Our target was ribose 5-phosphate isomerase, an enzyme of the pentose phosphate pathway. The site combined two helical stretches with neighbouring loops, and we approached it with an 83-residue minibinder. Every structure and binding effect here was computed, and none was measured.

Target sequence: MTISIGNDHAGPEYKNAIVDYLESNGHIVINHGTDTFESVDYPDFGHPVAYDVESKKADLGIVICGSGNGIAMTVNKHQDIRAALCWTKEIAELARQHNDANIISIPARYTSIPQAVAMVETFLETPFEGGRHANRVKKIACK

Starting binder: DEEEGLSPEELRRVRARFERYRGMFRRAGERKLAEGASREEVREFFQREARIYVRNLRRSGFSEAAISFFAREFRRFYREFLQ

The predicted pose of the binder on its target:
């Protein structure tokens, strides 16, 4: 798959470990994240991921900030984006399986690196279940 | 003792999981050193990661025996890494 990733200053170590995982498993990565630990503005690193996913340049997206909230809110302003803030594997599974999330948001200050990688693995491997969930998902976007 | 709370089969599984994660922490520590981080900065990074990892295991319902095993192995790992 092609995966787009972005992060603010809370996420460089997390982005690097996730990129290592993705590339080791044959995925193509579009990396928009910062490598600096100096404070940056998370919307600048979220919007490019949303554009890649909306345009189908990337199949799925990954965004990372301290709590995961701000960058999730940023990408969720995009009509075709369904970003899910995840802090366990089980939540990441349900985000895909039930909600057809196309971006995972990772709270770097509340998730260890191996747990973040495990959530990404689960997110990428879990198909959308469809059925009754598809009807609910259609109602998410504002018109 | 922390190992007394785990069957031999559980211990094997928990140990294998730690070995998988150990590589991720090693690569992250090596990258930080290559980027110019001090040994104290790397220690602080590992300590922060350990605290987050333990807290999340506890919230996910892992036994105190499993949590203690991970915490002990993690401390052993980063002490050796920073020698």
């Amino acid at each position: 798959m092609t995966i787009s990733i972005g992060n603010d200053h809370a996420g460089p170590e997390y982005k690097n470990a996730i990129v290592d995982y993705l590339e080791s498993n044959g995925h193509i990565v579009i990396n928009h994240g910062t490598d600096t630990f100096e404070s940056v503005d998370y919307p600048d690193f979220g919007h490019p991921v949303a554009y890649d996913v909306e345009s189908k340049k990337a199949d799925l997206g990954i965004v990372i900030c301290g709590s995961g909230n701000g960058i999730a809110m940023t990408v969720n302003k995009h009509q075709d984006i369904r970003a899910a803030l995840c802090w366990t594997k089980e939540i990441a599974e349900l985000a895909r399986q039930h909600n057809d999330a196309n971006i995972i948001s990772i709270p770097a200050r509340y998730t260890s690196i191996p747990q973040a990688v495990a959530m990404v693995e689960t997110f990428l491997e879990t198909p959308f279940e469809g059925g009754r969930h598809a009807n609910r998902v259609k109602k998410i976007a504002c018109k | 003792d922390e190992e007394e709370g785990l069957s031999p089969e559980e211990l094997r599984r928990v140990r294998a999981r730690f070995e998988r994660y150990r590589g991720m922490f090693r690569r992250a520590g090596e990258r930080k050193l290559a980027e110019g981080a001090s040994r104290e900065e790397v220690r602080e990074f590992f300590q922060r990661e350990a605290r987050i990892y333990v807290r999340n295991l506890r919230r996910s319902g892992f036994s105190e025996a499993a949590i203690s095993f991970f915490a002990r192995e993690f401390r052993r790992f980063y002490r050796e890494f920073l020698q």

At the outset, the binder's first helix laid Y21, M24 and F25 against target P114, while R31 and K32 formed salt bridges with target D20 and E13. Its second helix ran along target residues 110 to 115. Each mutant was built on the baseline, the best design up to that point.

## Mutant 1

Incorporating R20M+F45L+E49Q was predicted to reduce affinity sharply. Binder F45 had rested against target E13 and I113, and E49 had hydrogen-bonded to target Y14 and the I113 backbone. The mutant could not be placed reliably, so we had no new contacts to compare.

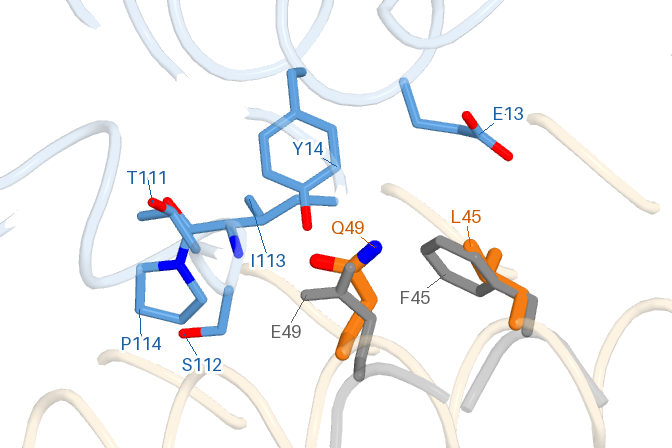
E49Q and F45L, overlaid on the earlier pose near target E13, Y14 and I113, with old side chains gray, new ones orange and target residues blue. Each close-up shows one of several predicted models, with close polar atoms joined by dashes; the text goes by what most predictions agree on, which may be fewer bonds.

## Mutant 2

Within the binder, V14I+F25Y+K32M+E35R increased predicted affinity and became the baseline. M32 gave up lysine's salt bridge to lie against target E13 and F37. R35 took up that bridge to E13, also reaching F37 and the target's D35 backbone. Trading an acid for a base plausibly suited this acidic patch. Y25 stayed on target P114, and I14 remained outside the interface.

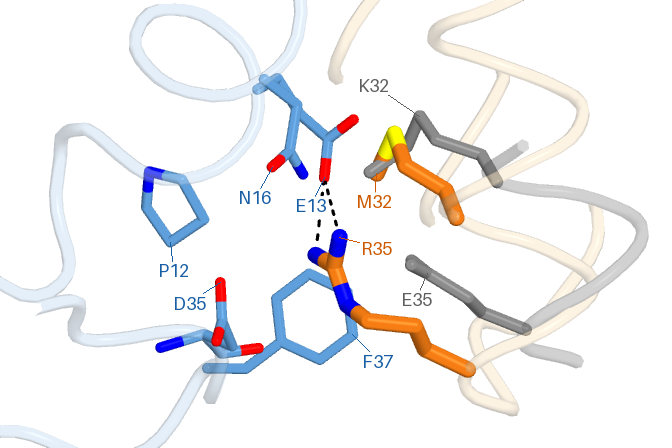
E35R and K32M beside target E13, D35 and F37.

## Mutant 3

For R31Q+R35H, modelled binding deteriorated. Binder Q31 still met target N16 but lost the salt bridge to D20, while H35 lost the bridge to E13 and only grazed D35 and F37. Shorter, largely uncharged side chains probably served these acids less well.

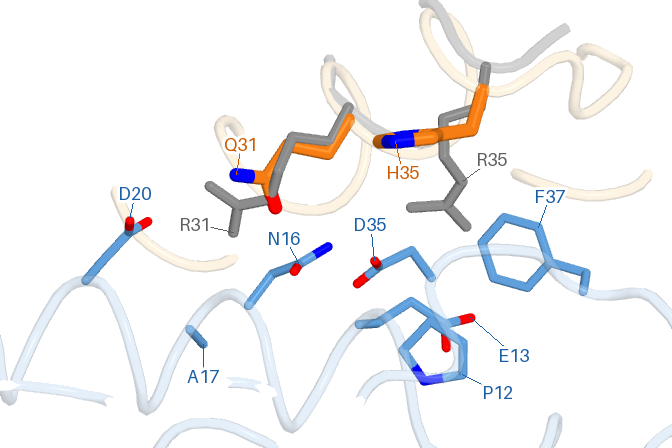
R35H and R31Q near target E13, N16, D20 and F37.

## Mutant 4

Incorporating A37L+Y53I gave a large predicted boost, and we carried both forward. Leucine offered the target's F37 more hydrophobic surface than alanine had, which may have helped; binder position 53 only brushed target S112 before and after. Elsewhere, binder Y25 gained a hydrogen bond to the target's I113 backbone, and A28 and R31 settled against target E13 as R35 and F45 let go of it.

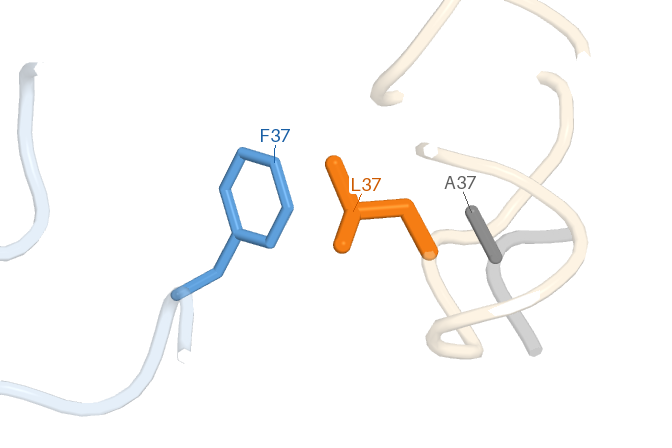
A37L next to target F37.

## Mutant 5

The Y21L+E49I+I53D change greatly decreased computed affinity. Binder L21 still touched target P114, but I49 could not make glutamate's hydrogen bonds to target Y14 and I113. New hydrogen bonds, including one from binder D53 to target S112, evidently did not compensate. No single substitution could be blamed.

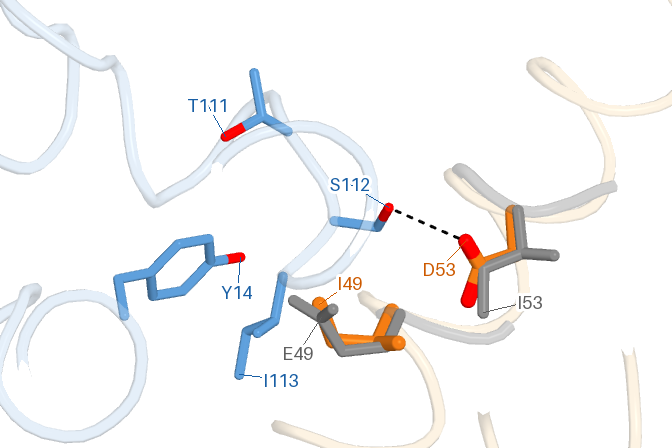
E49I and I53D near target Y14, S112 and I113.

## Mutant 6

For R20L+M24F+N56E, predicted binding improved, giving us a new baseline. Binder F24 covered the same target residues as methionine, I113, P114 and V117, perhaps fitting that hydrophobic patch better. E56 hydrogen-bonded to target S112, whereas asparagine had bonded to Q115, and binder Y21 also gained a bond to S112. L20 made no lasting contact.

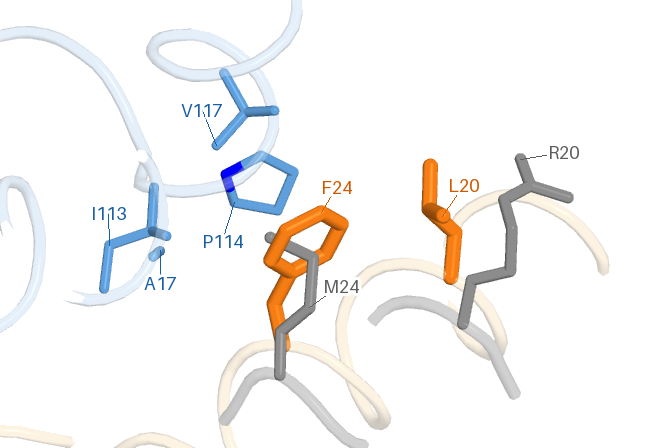
M24F and R20L, with target A17, I113, P114 and V117.

## Mutant 7

Incorporating Y25V+I53S was expected to reduce affinity. Binder V25 lost tyrosine's contacts with target I113 and P114, including the backbone hydrogen bond, while position 53 remained marginal. Binder Y21 also lost its bond to target S112. Valine was probably too short to stand in for the ring.

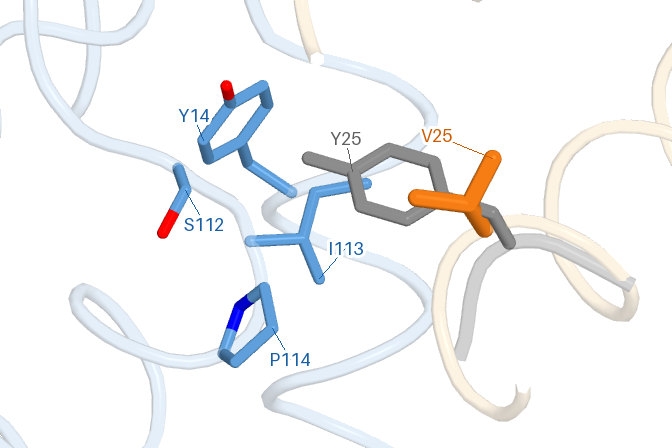
Y25V near target I113 and P114.

## Mutant 8

The E2D+G5R+S68R+F69Y change left predicted affinity about the same. None of these binder positions engaged the target before or after. A salt bridge appeared between binder R27 and target D20 without evident benefit, and we kept the baseline.

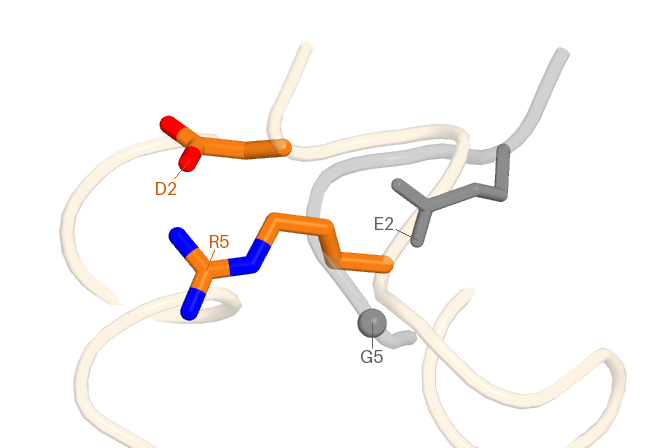
E2D and G5R, with the old binder overlaid on the new pose and no target residue close enough to draw.

## Mutant 9

For Y21M+F24W+Y25I, modelled binding deteriorated badly. Binder W24 extended its reach to target A17, but M21 lost the hydrogen bond to target S112, and I25 kept only a glancing contact with I113. Removing both tyrosines probably cost more than a larger ring could repay.

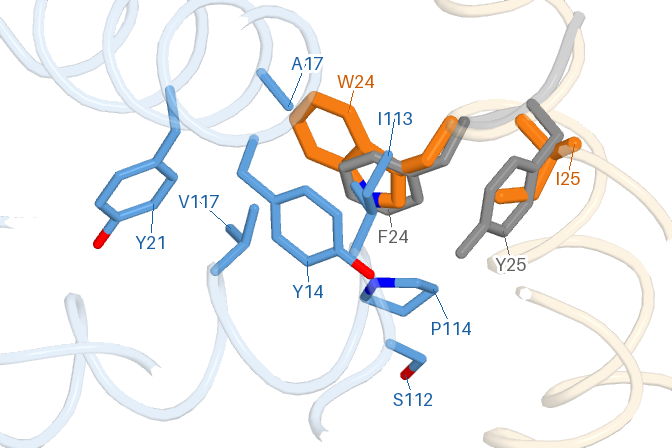
F24W and Y25I near target A17, I113, P114 and V117.

## Mutant 10

Incorporating L37I+E49T hardly altered predicted affinity, so the baseline stood. Binder I37 lay against target F37 as leucine had. T49 lost glutamate's hold on target Y14 altogether, suggesting that this hydrogen bond was dispensable here.

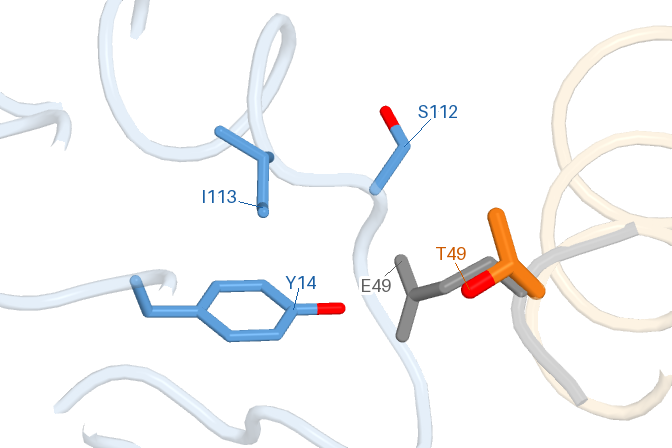
E49T near target Y14, S112 and I113.

## Mutant 11

The E49Q+I53H+E56L change decreased computed affinity steeply. Binder Q49 still bonded to target Y14, and H53 pressed against target S112 and P114. However, L56 lost its hydrogen bond to S112, and binder Y21 and Y25 both lost theirs to the target. Histidine may have crowded the tyrosines, though we could not separate the substitutions' effects.

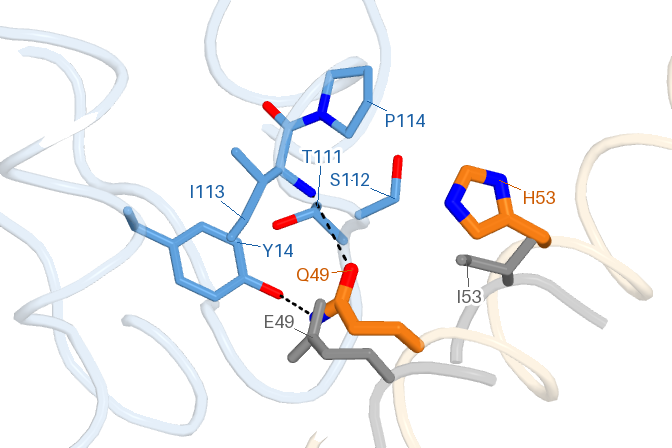
E49Q and I53H near target Y14, S112 and P114.

## Mutant 12

For A28D+R31E+L37Y+E49M, predicted binding fell drastically, and no dependable bound arrangement emerged. In the baseline, binder A28 had sat against target E13, and R31 had bridged target E13 and D20. Placing two acids opposite those acids probably caused repulsion.

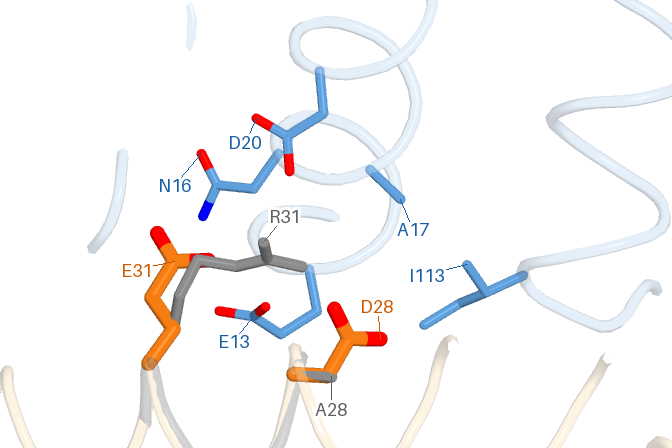
R31E and A28D, overlaid on the earlier pose near target E13, N16 and D20.

## Mutant 13

Incorporating A28V+F45D was predicted to reduce affinity greatly. Binder V28 touched target I113 as well as E13, while D45 lost phenylalanine's contact with E13. Binder Y21, R31 and M32 each lost a contact too. Valine may have wedged the surfaces apart, or aspartate may have been unwelcome near the target's acid.

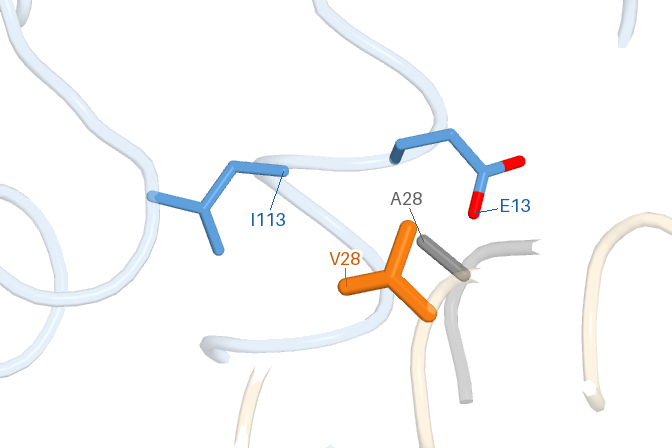
A28V beside target E13 and I113.

## Mutant 14

The M32W+L37W change decreased expected affinity. Binder W32 still met target E13 and F37, and binder W37 still met target F37. The contacts therefore did not explain the decline, although two bulky rings may have fitted awkwardly.

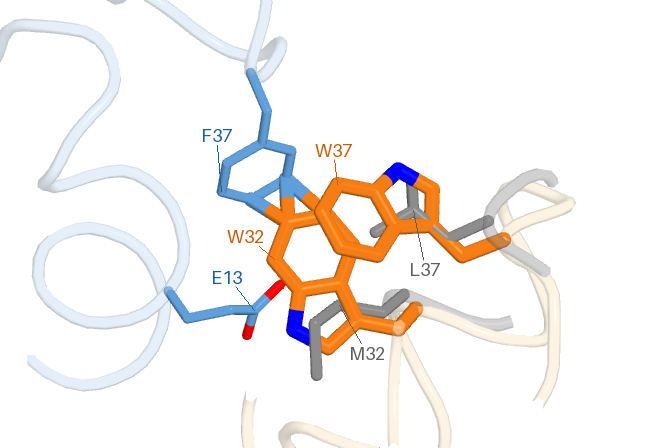
M32W and L37W beside target E13 and F37.

## Mutant 15

For Y21H+A28N, modelled binding deteriorated severely. Binder H21 stayed on target P114 but lost the bond to S112. N28 only skimmed target E13, A17 and I113, while binder R31 lost its grip on E13 and M32 left target F37. Again, a larger residue at binder position 28 seemed to disturb its neighbours.

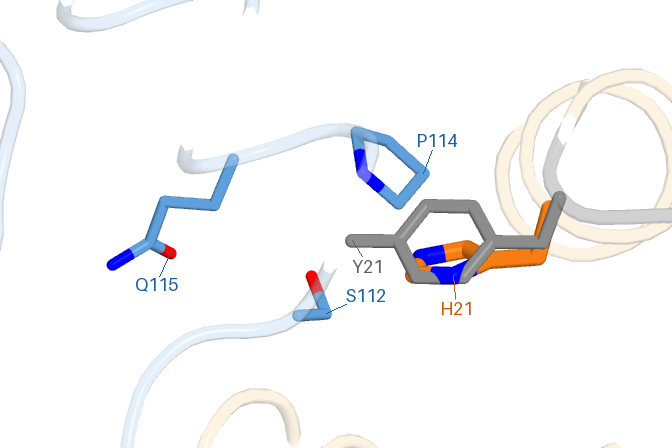
Y21H near target S112, P114 and Q115.

## Mutant 16

Incorporating L6I+Q47R+F62Y+S68R left computed affinity essentially unchanged. None of these binder positions made sustained contact with the target in either version, and the baseline stayed.

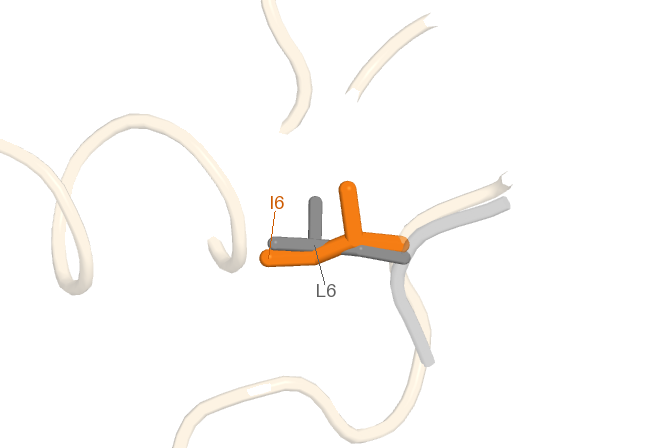
L6I, with no target residue close enough to draw.

The best design overall was mutant 6, carrying V14I+R20L+M24F+F25Y+K32M+E35R+A37L+Y53I+N56E. Its interface was modelled with confidence, and it was predicted to bind far better than the starting design.

Final binder: DEEEGLSPEELRRIRARFELYRGFYRRAGERMLARGLSREEVREFFQREARIIVRELRRSGFSEAAISFFAREFRRFYREFLQ

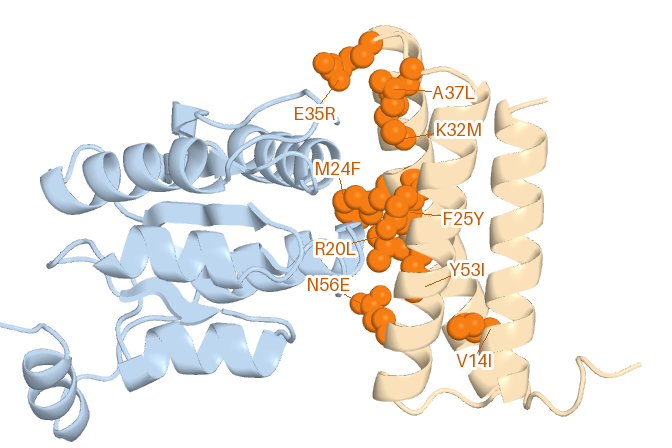
The final complex, with the target pale blue, the binder pale orange and side chains that differ from the start as orange spheres.

So what did this target want? Substitutions always came in groups, so the assignments remained inferences. The predictions favored aromatic rings at binder positions 21, 24 and 25 over the target's I113, P114 and V117 patch, with the two tyrosines hydrogen-bonding to target S112 and the I113 backbone. Binder E56 supplied another bond to S112, and I52 lay along target R109 to T111.

Opposite the target's acids, the predictions favored arginine at binder positions 31 and 35, a small alanine at 28 and phenylalanine at 45. Around target F37, they favored moderate hydrophobic bulk: methionine at binder position 32, and leucine or isoleucine at 37. Binder position 49 tolerated threonine, and the changes made wholly outside the interface mattered little.

The mutants predicted to bind less well suggested what to avoid: replacing either tyrosine, enlarging binder position 28, facing target E13 and D20 with more acid, or crowding target F37 with a pair of tryptophans.